# Side-chain replacements in a minibinder for chorismate mutase

The target is chorismate mutase from Methanomicrobia.

Target sequence: MDLSAVREEIRKIDLKIAELIKARTDLAIHVYKAKKEQNFAIVDNKQVEDVLRRAEEFAIANGLNSDAMKRIFEILIEMNTDEQERFLREGIE

Starting binder sequence: SEEIRRSVERMKRLAEVMSTEEIEARMDSLNEYLQKLYNELAKLQASGEDSEEVRRLKREKYARAKIVRLQMRVLRRAASRNARQQ

A model of the two together, with the target as the first chain:
Amino acid sequence: MDLSAVREEIRKIDLKIAELIKARTDLAIHVYKAKKEQNFAIVDNKQVEDVLRRAEEFAIANGLNSDAMKRIFEILIEMNTDEQERFLREGIE
Amino acid sequence: SEEIRRSVERMKRLAEVMSTEEIEARMDSLNEYLQKLYNELAKLQASGEDSEEVRRLKREKYARAKIVRLQMRVLRRAASRNARQQ
């Protein structure tokens, strides 16, 4: 496979990643509503630690850079938190 | 903003000299404070009041929450570095 063909396959994978990030972020409204109903805070540090631990374990098991994987999931968590904060600001019920 | 940058850099310097136990204790305190901030924001939002004073309080609490979230991220990374060195 030449470089051009590899780059095209990477572009296809990048689209799938972006779609999954969108799908994950779209769940923020459901998380927000569930937490609001239970009077929990927007941020749950134990849940954050669990997500990052699972990302690290997956990276190690699959020969990926675990620090890089944790940084990716930190960003995904922040995107979700930012959406929940926006819902609070906007008074979403 | 410059206040956020200074707060993050100060936490980075502190984290360099903190033990794992100190980091965990600070994380617990920051998490509790963050929960308090968001609960206060939720109460302000539920009140429906839209005075300039309420808008100012909301802005101040959202800004503080952002700083706390960034400080907690710094501490998580420091805890990860400590774990690798043990």

All structures and outcomes here are computed predictions, assessed at the binding interface rather than measured.

## The target's loop and the helical face around Leu88

Round 1 puts asparagine in place of Gln35 on the binder's second helix and aspartate in place of Ser80 on its third. The result is predicted to bind better. Gln35 rests against target Ala41, whereas Asn35 also reaches Val43 and hydrogen-bonds to the loop backbone at Ile42 and Val43. Asp80 turns a hydrogen bond with target Lys70 into a salt bridge, although it lies near the like-charged Glu74. Nearby, binder Asn31 gains hydrogen bonds to the target backbone. Neither replacement can be credited alone, and both enter the template, the best design so far, on which each new round builds.

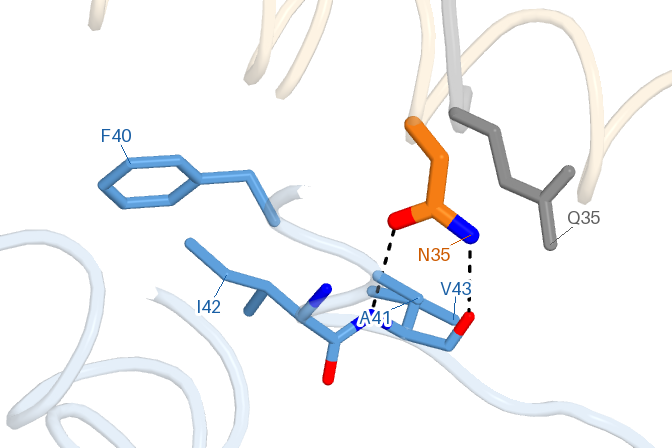
Asparagine (orange) in place of binder Gln35 (gray), with target Phe40, Ala41, Ile42 and Val43 in blue. Only one of the repeated predictions is pictured each time, with dashes for its possible hydrogen bonds; only those that persist from model to model count as bonds in the text.

In round 2, tryptophan in place of Tyr62 on the binder's third helix is predicted to bind better. Tyrosine lies against target Glu85 and Arg89 and hydrogen-bonds to the Arg89 backbone. Tryptophan gives up that bond but covers Leu88 as well, so broader nonpolar contact seems to be worth more here. Trp62 joins the template.

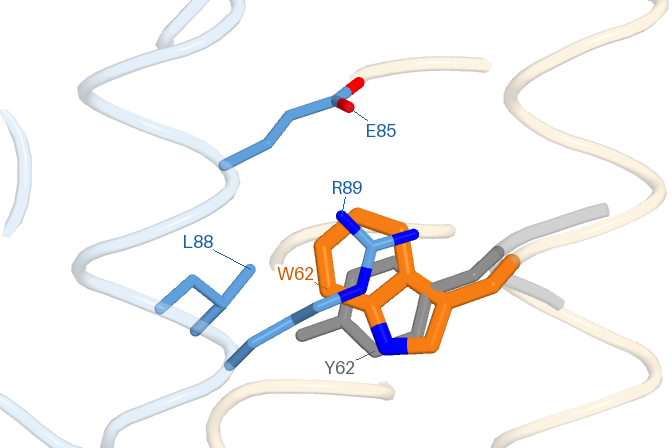
Tryptophan in place of binder Tyr62, with target Glu85, Leu88 and Arg89.

Round 3 restores glutamine in place of binder Asn35, and predicted binding is about the same. The longer side chain shifts to target Phe40 and loses the backbone hydrogen bonds to Ile42 and Val43. Those bonds are evidently dispensable or compensated, which cautions against crediting them for the gain in round 1. The template keeps Asn35.

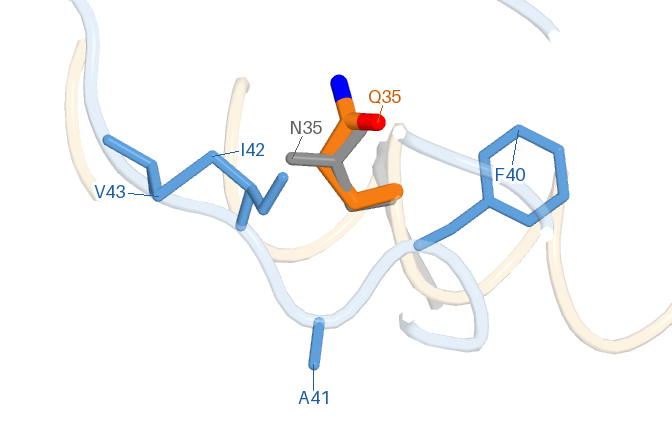
Glutamine in place of binder Asn35, beside the target loop from Phe40 to Val43.

## The edges of the interface

With arginine in place of Glu24 on the binder's second helix, the round 4 design is predicted to bind about as well as the template. Neither side chain makes lasting contact with the target, which probably explains why even a charge reversal goes unnoticed. Glu24 stays.

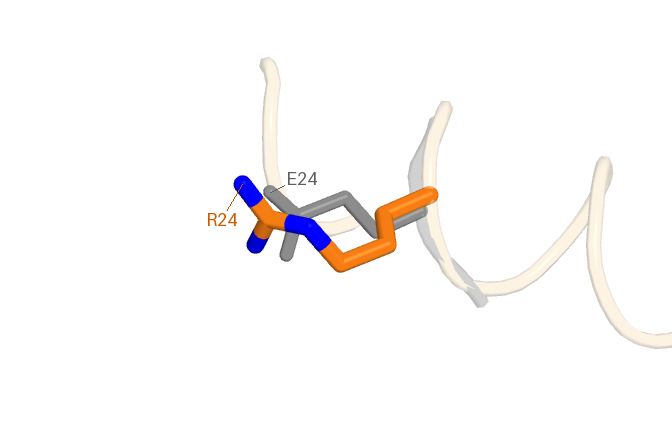
Arginine in place of binder Glu24, with no target residue close enough to show.

Round 5 combines asparagine in place of Gln45, on the binder's second helix, with glutamine in place of Trp62. This design is predicted to bind far worse. The asparagine exchanges contact with target Gly91 for a hydrogen bond to the Leu88 backbone. Gln62 still meets target Arg89 but no longer covers Glu85 or Leu88. Losing the large ring is a plausible cause, although the paired replacements cannot be separated. Neither is kept.

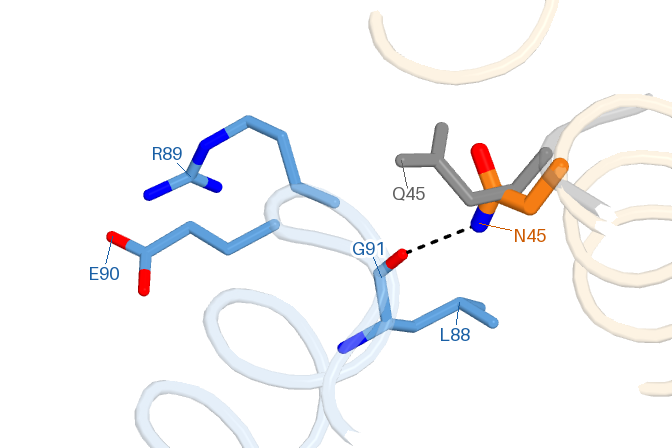
Asparagine in place of binder Gln45, with target Leu88, Arg89, Glu90 and Gly91.

Tyrosine in place of binder Asp80, in round 6, leaves predicted binding essentially unchanged. The ring leans on target Lys70, giving up the salt bridge but also removing a negative charge from beside target Glu74. These effects may cancel, or the position may simply be tolerant. The template retains Asp80.

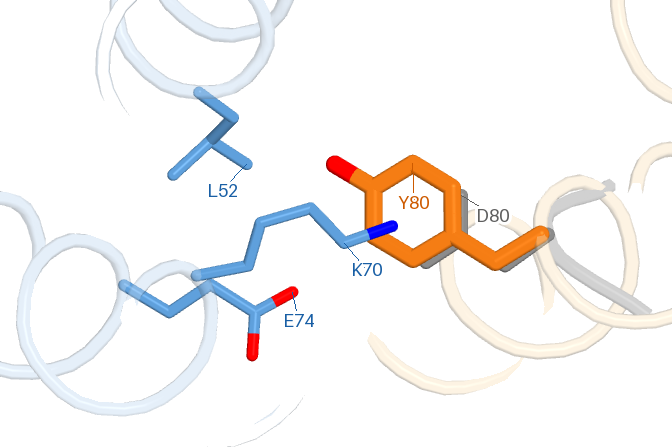
Tyrosine in place of binder Asp80, with target Leu52, Lys70 and Glu74.

## The centre, between target Val43 and Glu85

Round 7 tries tyrosine in place of Arg69 on the binder's third helix, and the design is predicted to bind worse. Arginine lies along target Thr81 and Glu85 and forms salt bridges with Asp82 and Glu85. Tyrosine touches target Val43, Glu78 and Thr81 but carries no charge. On this acidic stretch, new packing apparently cannot repay the lost charge pairing, and Arg69 remains.

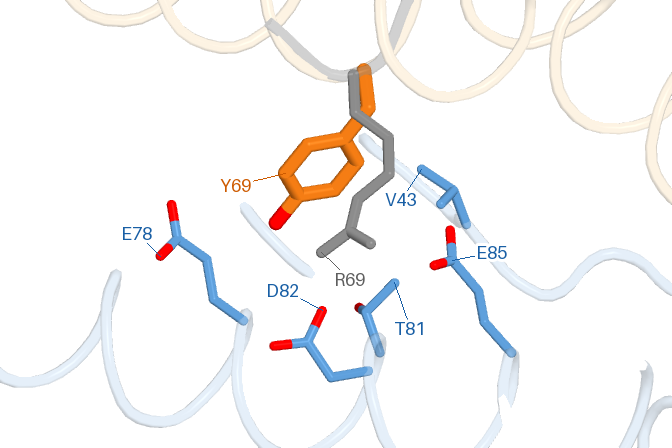
Tyrosine in place of binder Arg69, with target Val43, Glu78, Thr81, Asp82 and Glu85.

In round 8, arginine in place of Tyr38 on the binder's second helix is predicted to bind far worse. Tyr38 spans the target's loop and helix, touching Ile42 and Val43 on one side and Glu85 and Leu88 on the other, with a hydrogen bond to Glu85. The variant cannot be placed reliably on the target, so its contacts are unknown. A flexible, charged side chain probably suits this largely nonpolar site poorly, despite the nearby glutamate. Tyr38 stays.

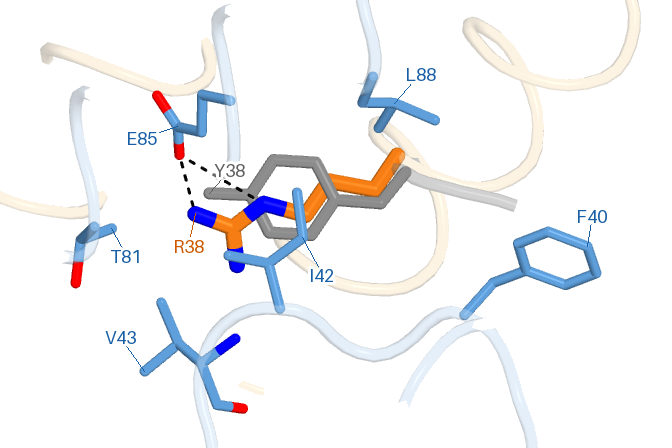
Arginine in place of binder Tyr38, with target residues including Ile42, Val43, Glu85 and Leu88.

Round 9 puts lysine in place of Leu41, on the binder's second helix, and glutamate in place of Arg69. Predicted binding is far worse. In the template, Leu41 only grazes target Leu88, while Arg69 pairs with target Asp82 and Glu85. The variant has no trustworthy modelled position. Repulsion between Glu69 and the target's acids is a reasonable guess, but the new charge at position 41 may also contribute. Both replacements are dropped.

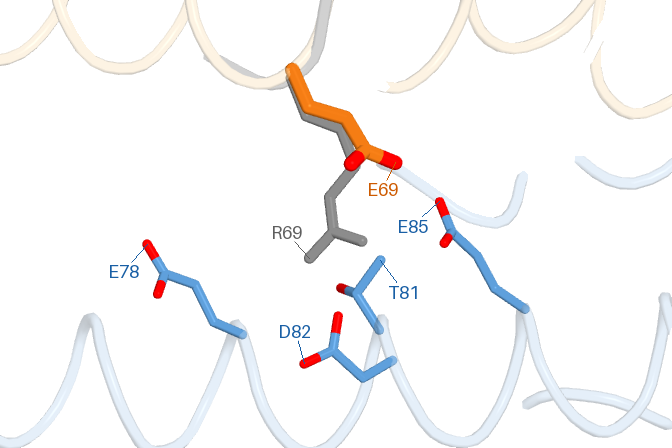
Glutamate in place of binder Arg69, overlaid on the template's pose, with target Glu78, Thr81, Asp82 and Glu85.

The round 10 binder carries serine in place of Asn35 and arginine in place of Trp62, and it is predicted to bind far worse. The short serine hardly reaches the target loop and lacks asparagine's backbone hydrogen bonds. Arg62 keeps contact with target Arg89, itself positive, but leaves Glu85 and Leu88. As in round 5, a large loss accompanies removal of the ring at position 62, although neither round isolates that change. The template is unaltered.

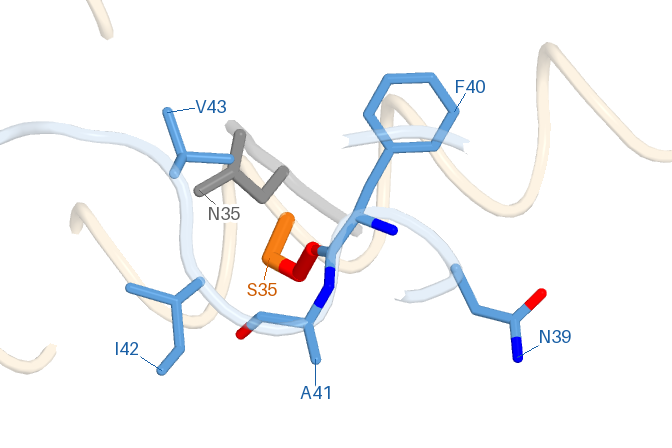
Serine in place of binder Asn35, beside the target loop from Asn39 to Val43.

Round 11 brings lysine in place of Leu34 and methionine in place of Leu41, both on the binder's second helix. Together they give a design predicted to bind far worse. Leu34 sits against target Val43, whereas lysine merely brushes Asp44. Met41 makes fuller contact with target Leu88 than leucine does, but binder Asn31 and Asn35 lose their hydrogen bonds to the Val43 backbone. This suggests a loosened hold on the loop, without showing which replacement is responsible. Neither is carried forward.

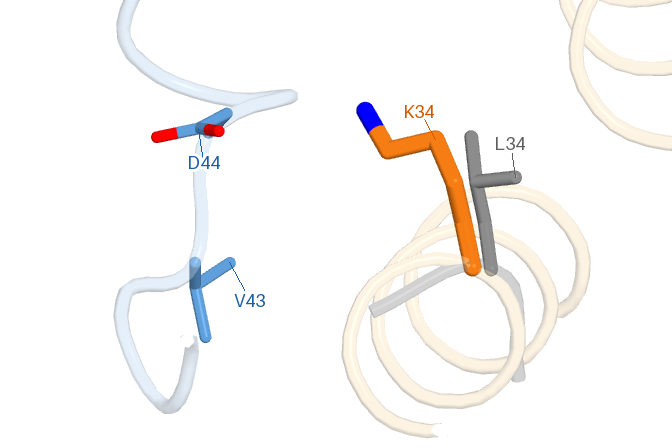
Lysine in place of binder Leu34, with target Val43 and Asp44.

Valine in place of binder Tyr38, in round 12, is predicted to bind far worse. Of tyrosine's broad contact with the target's loop and helix, only a faint touch on Leu88 remains, and the hydrogen bond to Glu85 is gone. Binder Asn35 also loses its bond to the target Ile42 backbone. Read alongside round 8, this suggests that neither nonpolar character nor length is enough, and that the site favors tyrosine's combination of a broad ring and a polar tip. The template keeps Tyr38.

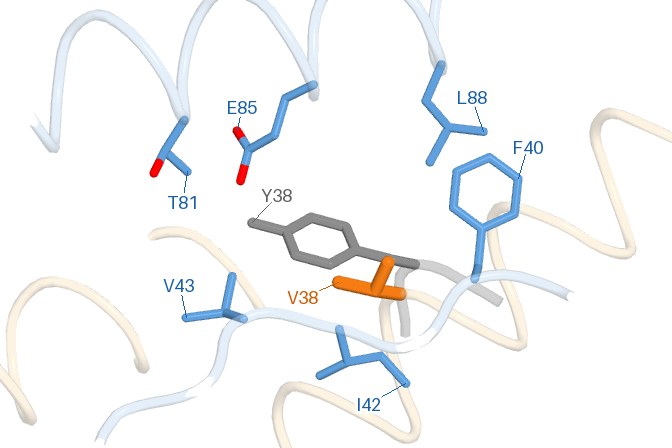
Valine in place of binder Tyr38, with target residues including Ile42, Val43, Glu85 and Leu88.

## Near the target's C-terminus

Round 13 sets lysine in place of binder Gln45, and the design is predicted to bind better. Both side chains rest against target Gly91, so the contacts do not explain the gain. One possibility is longer-range attraction to the target's acidic end, where Glu90 lies nearby, although no salt bridge appears. Lys45 becomes part of the template.

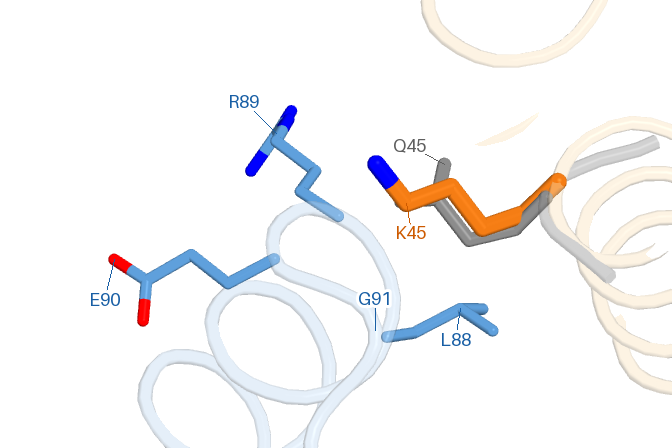
Lysine in place of binder Gln45, with target Leu88, Arg89, Glu90 and Gly91.

In round 14, glutamine in place of Glu40 on the binder's second helix makes little difference to predicted binding. Neither residue engages the target consistently. As with round 4, making the binder more positive away from the contact surface seems to offer no benefit. Glu40 is retained.

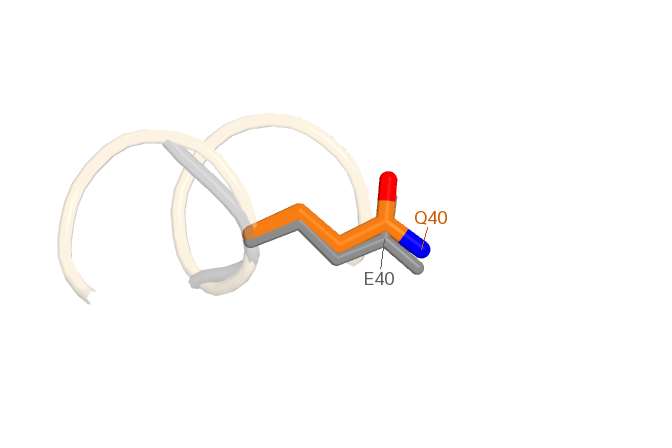
Glutamine in place of binder Glu40, with no target residue near enough to be drawn.

With glycine in place of Ala42 on the same helix, the round 15 binder is predicted to bind about equally well. Alanine's methyl group touches target Phe40, while glycine only skims Phe40 and Leu88. Binder Tyr38 picks up contact with Phe40, which may offset the missing methyl. The template keeps Ala42.

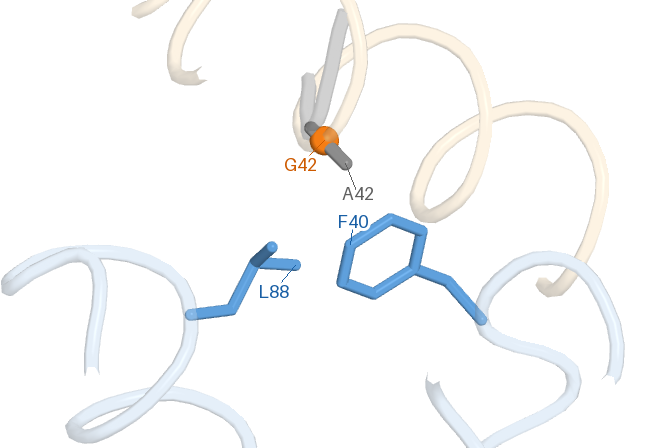
Glycine in place of binder Ala42, with target Phe40 and Leu88.

Round 16 introduces tyrosine in place of Lys45 and, on the binder's third helix, tyrosine in place of Arg77. The variant is predicted to bind worse. At position 45, contact moves from target Gly91 to Arg89. At position 77, the salt bridge with target Glu74 disappears and no stable contact replaces it. Each replacement removes a positive charge near acidic target residues, so either could contribute. Neither is adopted.

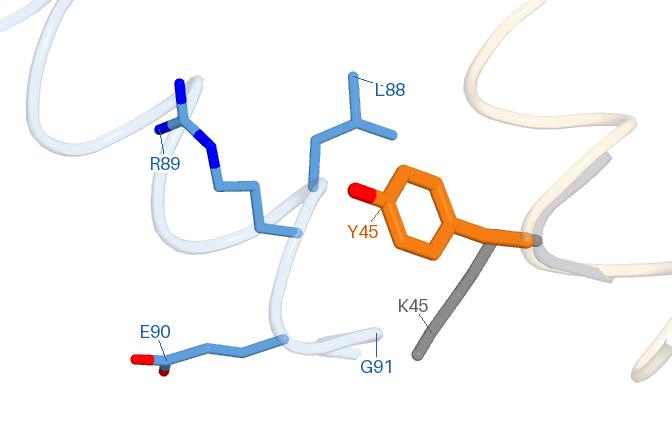
Tyrosine in place of binder Lys45, with target Leu88, Arg89, Glu90 and Gly91.

Glutamine in place of binder Leu41, in round 17, is predicted to bind worse. Old and new side chains both make only glancing contact with target Leu88, so direct contacts leave the loss unexplained. Leucine may help maintain a nonpolar environment there or support the binder's own packing. It stays in the template.

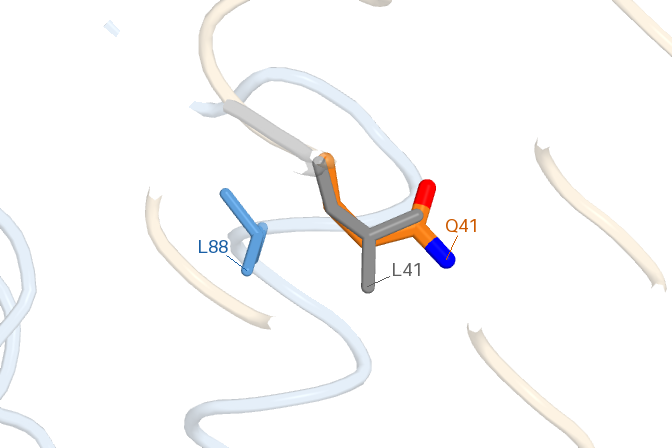
Glutamine in place of binder Leu41, with target Leu88.

## Beside target Lys70

Round 18 places glutamate at binder position 80, in place of Asp80, and predicted binding is about the same. The longer side chain keeps the salt bridge with target Lys70 and adds some packing against it, but remains close to the negative Glu74. The charge balance appears little altered, and the template keeps Asp80.

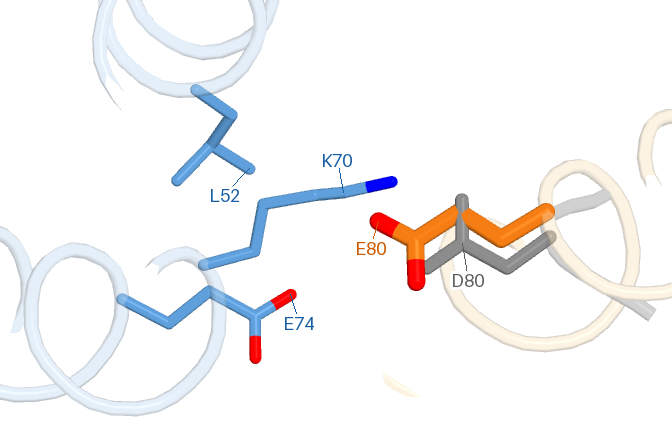
Glutamate in place of binder Asp80, with target Leu52, Lys70 and Glu74.

## The whole interface

The best design is the template established in round 13, with asparagine in place of Gln35, lysine in place of Gln45, tryptophan in place of Tyr62 and aspartate in place of Ser80. It is predicted to bind far better than the starting design, and its interface is modelled with confidence.

Best binder sequence: SEEIRRSVERMKRLAEVMSTEEIEARMDSLNEYLNKLYNELAKLKASGEDSEEVRRLKREKWARAKIVRLQMRVLRRAADRNARQQ

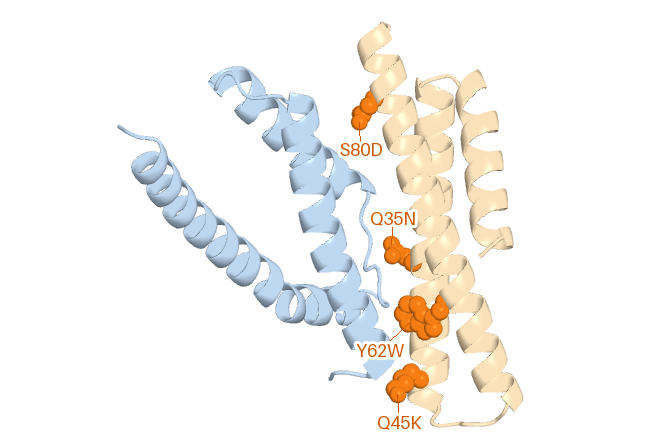
The whole final complex, with the target pale blue, the binder pale orange and the side chains that differ from the start as orange spheres.

The predictions favor an aromatic centre. Binder Tyr38 links the target's Ile42 and Val43 to its Glu85 and Leu88, and neither arginine nor valine can stand in for it. At binder position 62, tryptophan is preferred to tyrosine over target Glu85, Leu88 and Arg89. Leucine is favored over glutamine at binder position 41 and is the safer choice at 34, against target Val43, although the evidence for 34 comes from a paired replacement.

Along the target's acidic helix, the predictions favor well-placed positive charge. Binder Arg69, facing Asp82 and Glu85, has the most direct support. Binder Arg73, Arg77 and Arg84 continue the pattern with modelled salt bridges to target Glu78, Glu74 and Asp67, though none is tested alone. Near the target's C-terminus, lysine is preferred to glutamine at binder position 45.

Other positions allow more choice. Binder Asn31 and Asn35 hydrogen-bond to the target backbone around Val43, yet glutamine serves about as well at 35. Binder position 80 accepts aspartate, glutamate or tyrosine, and positions 24, 40 and 42 tolerate the replacements tried. For better predicted binding, avoid losing the ring at 38 or the positive charge at 69, avoid a polar side chain at 41, and be wary of combinations that remove the ring at 62 or put a charge at 34.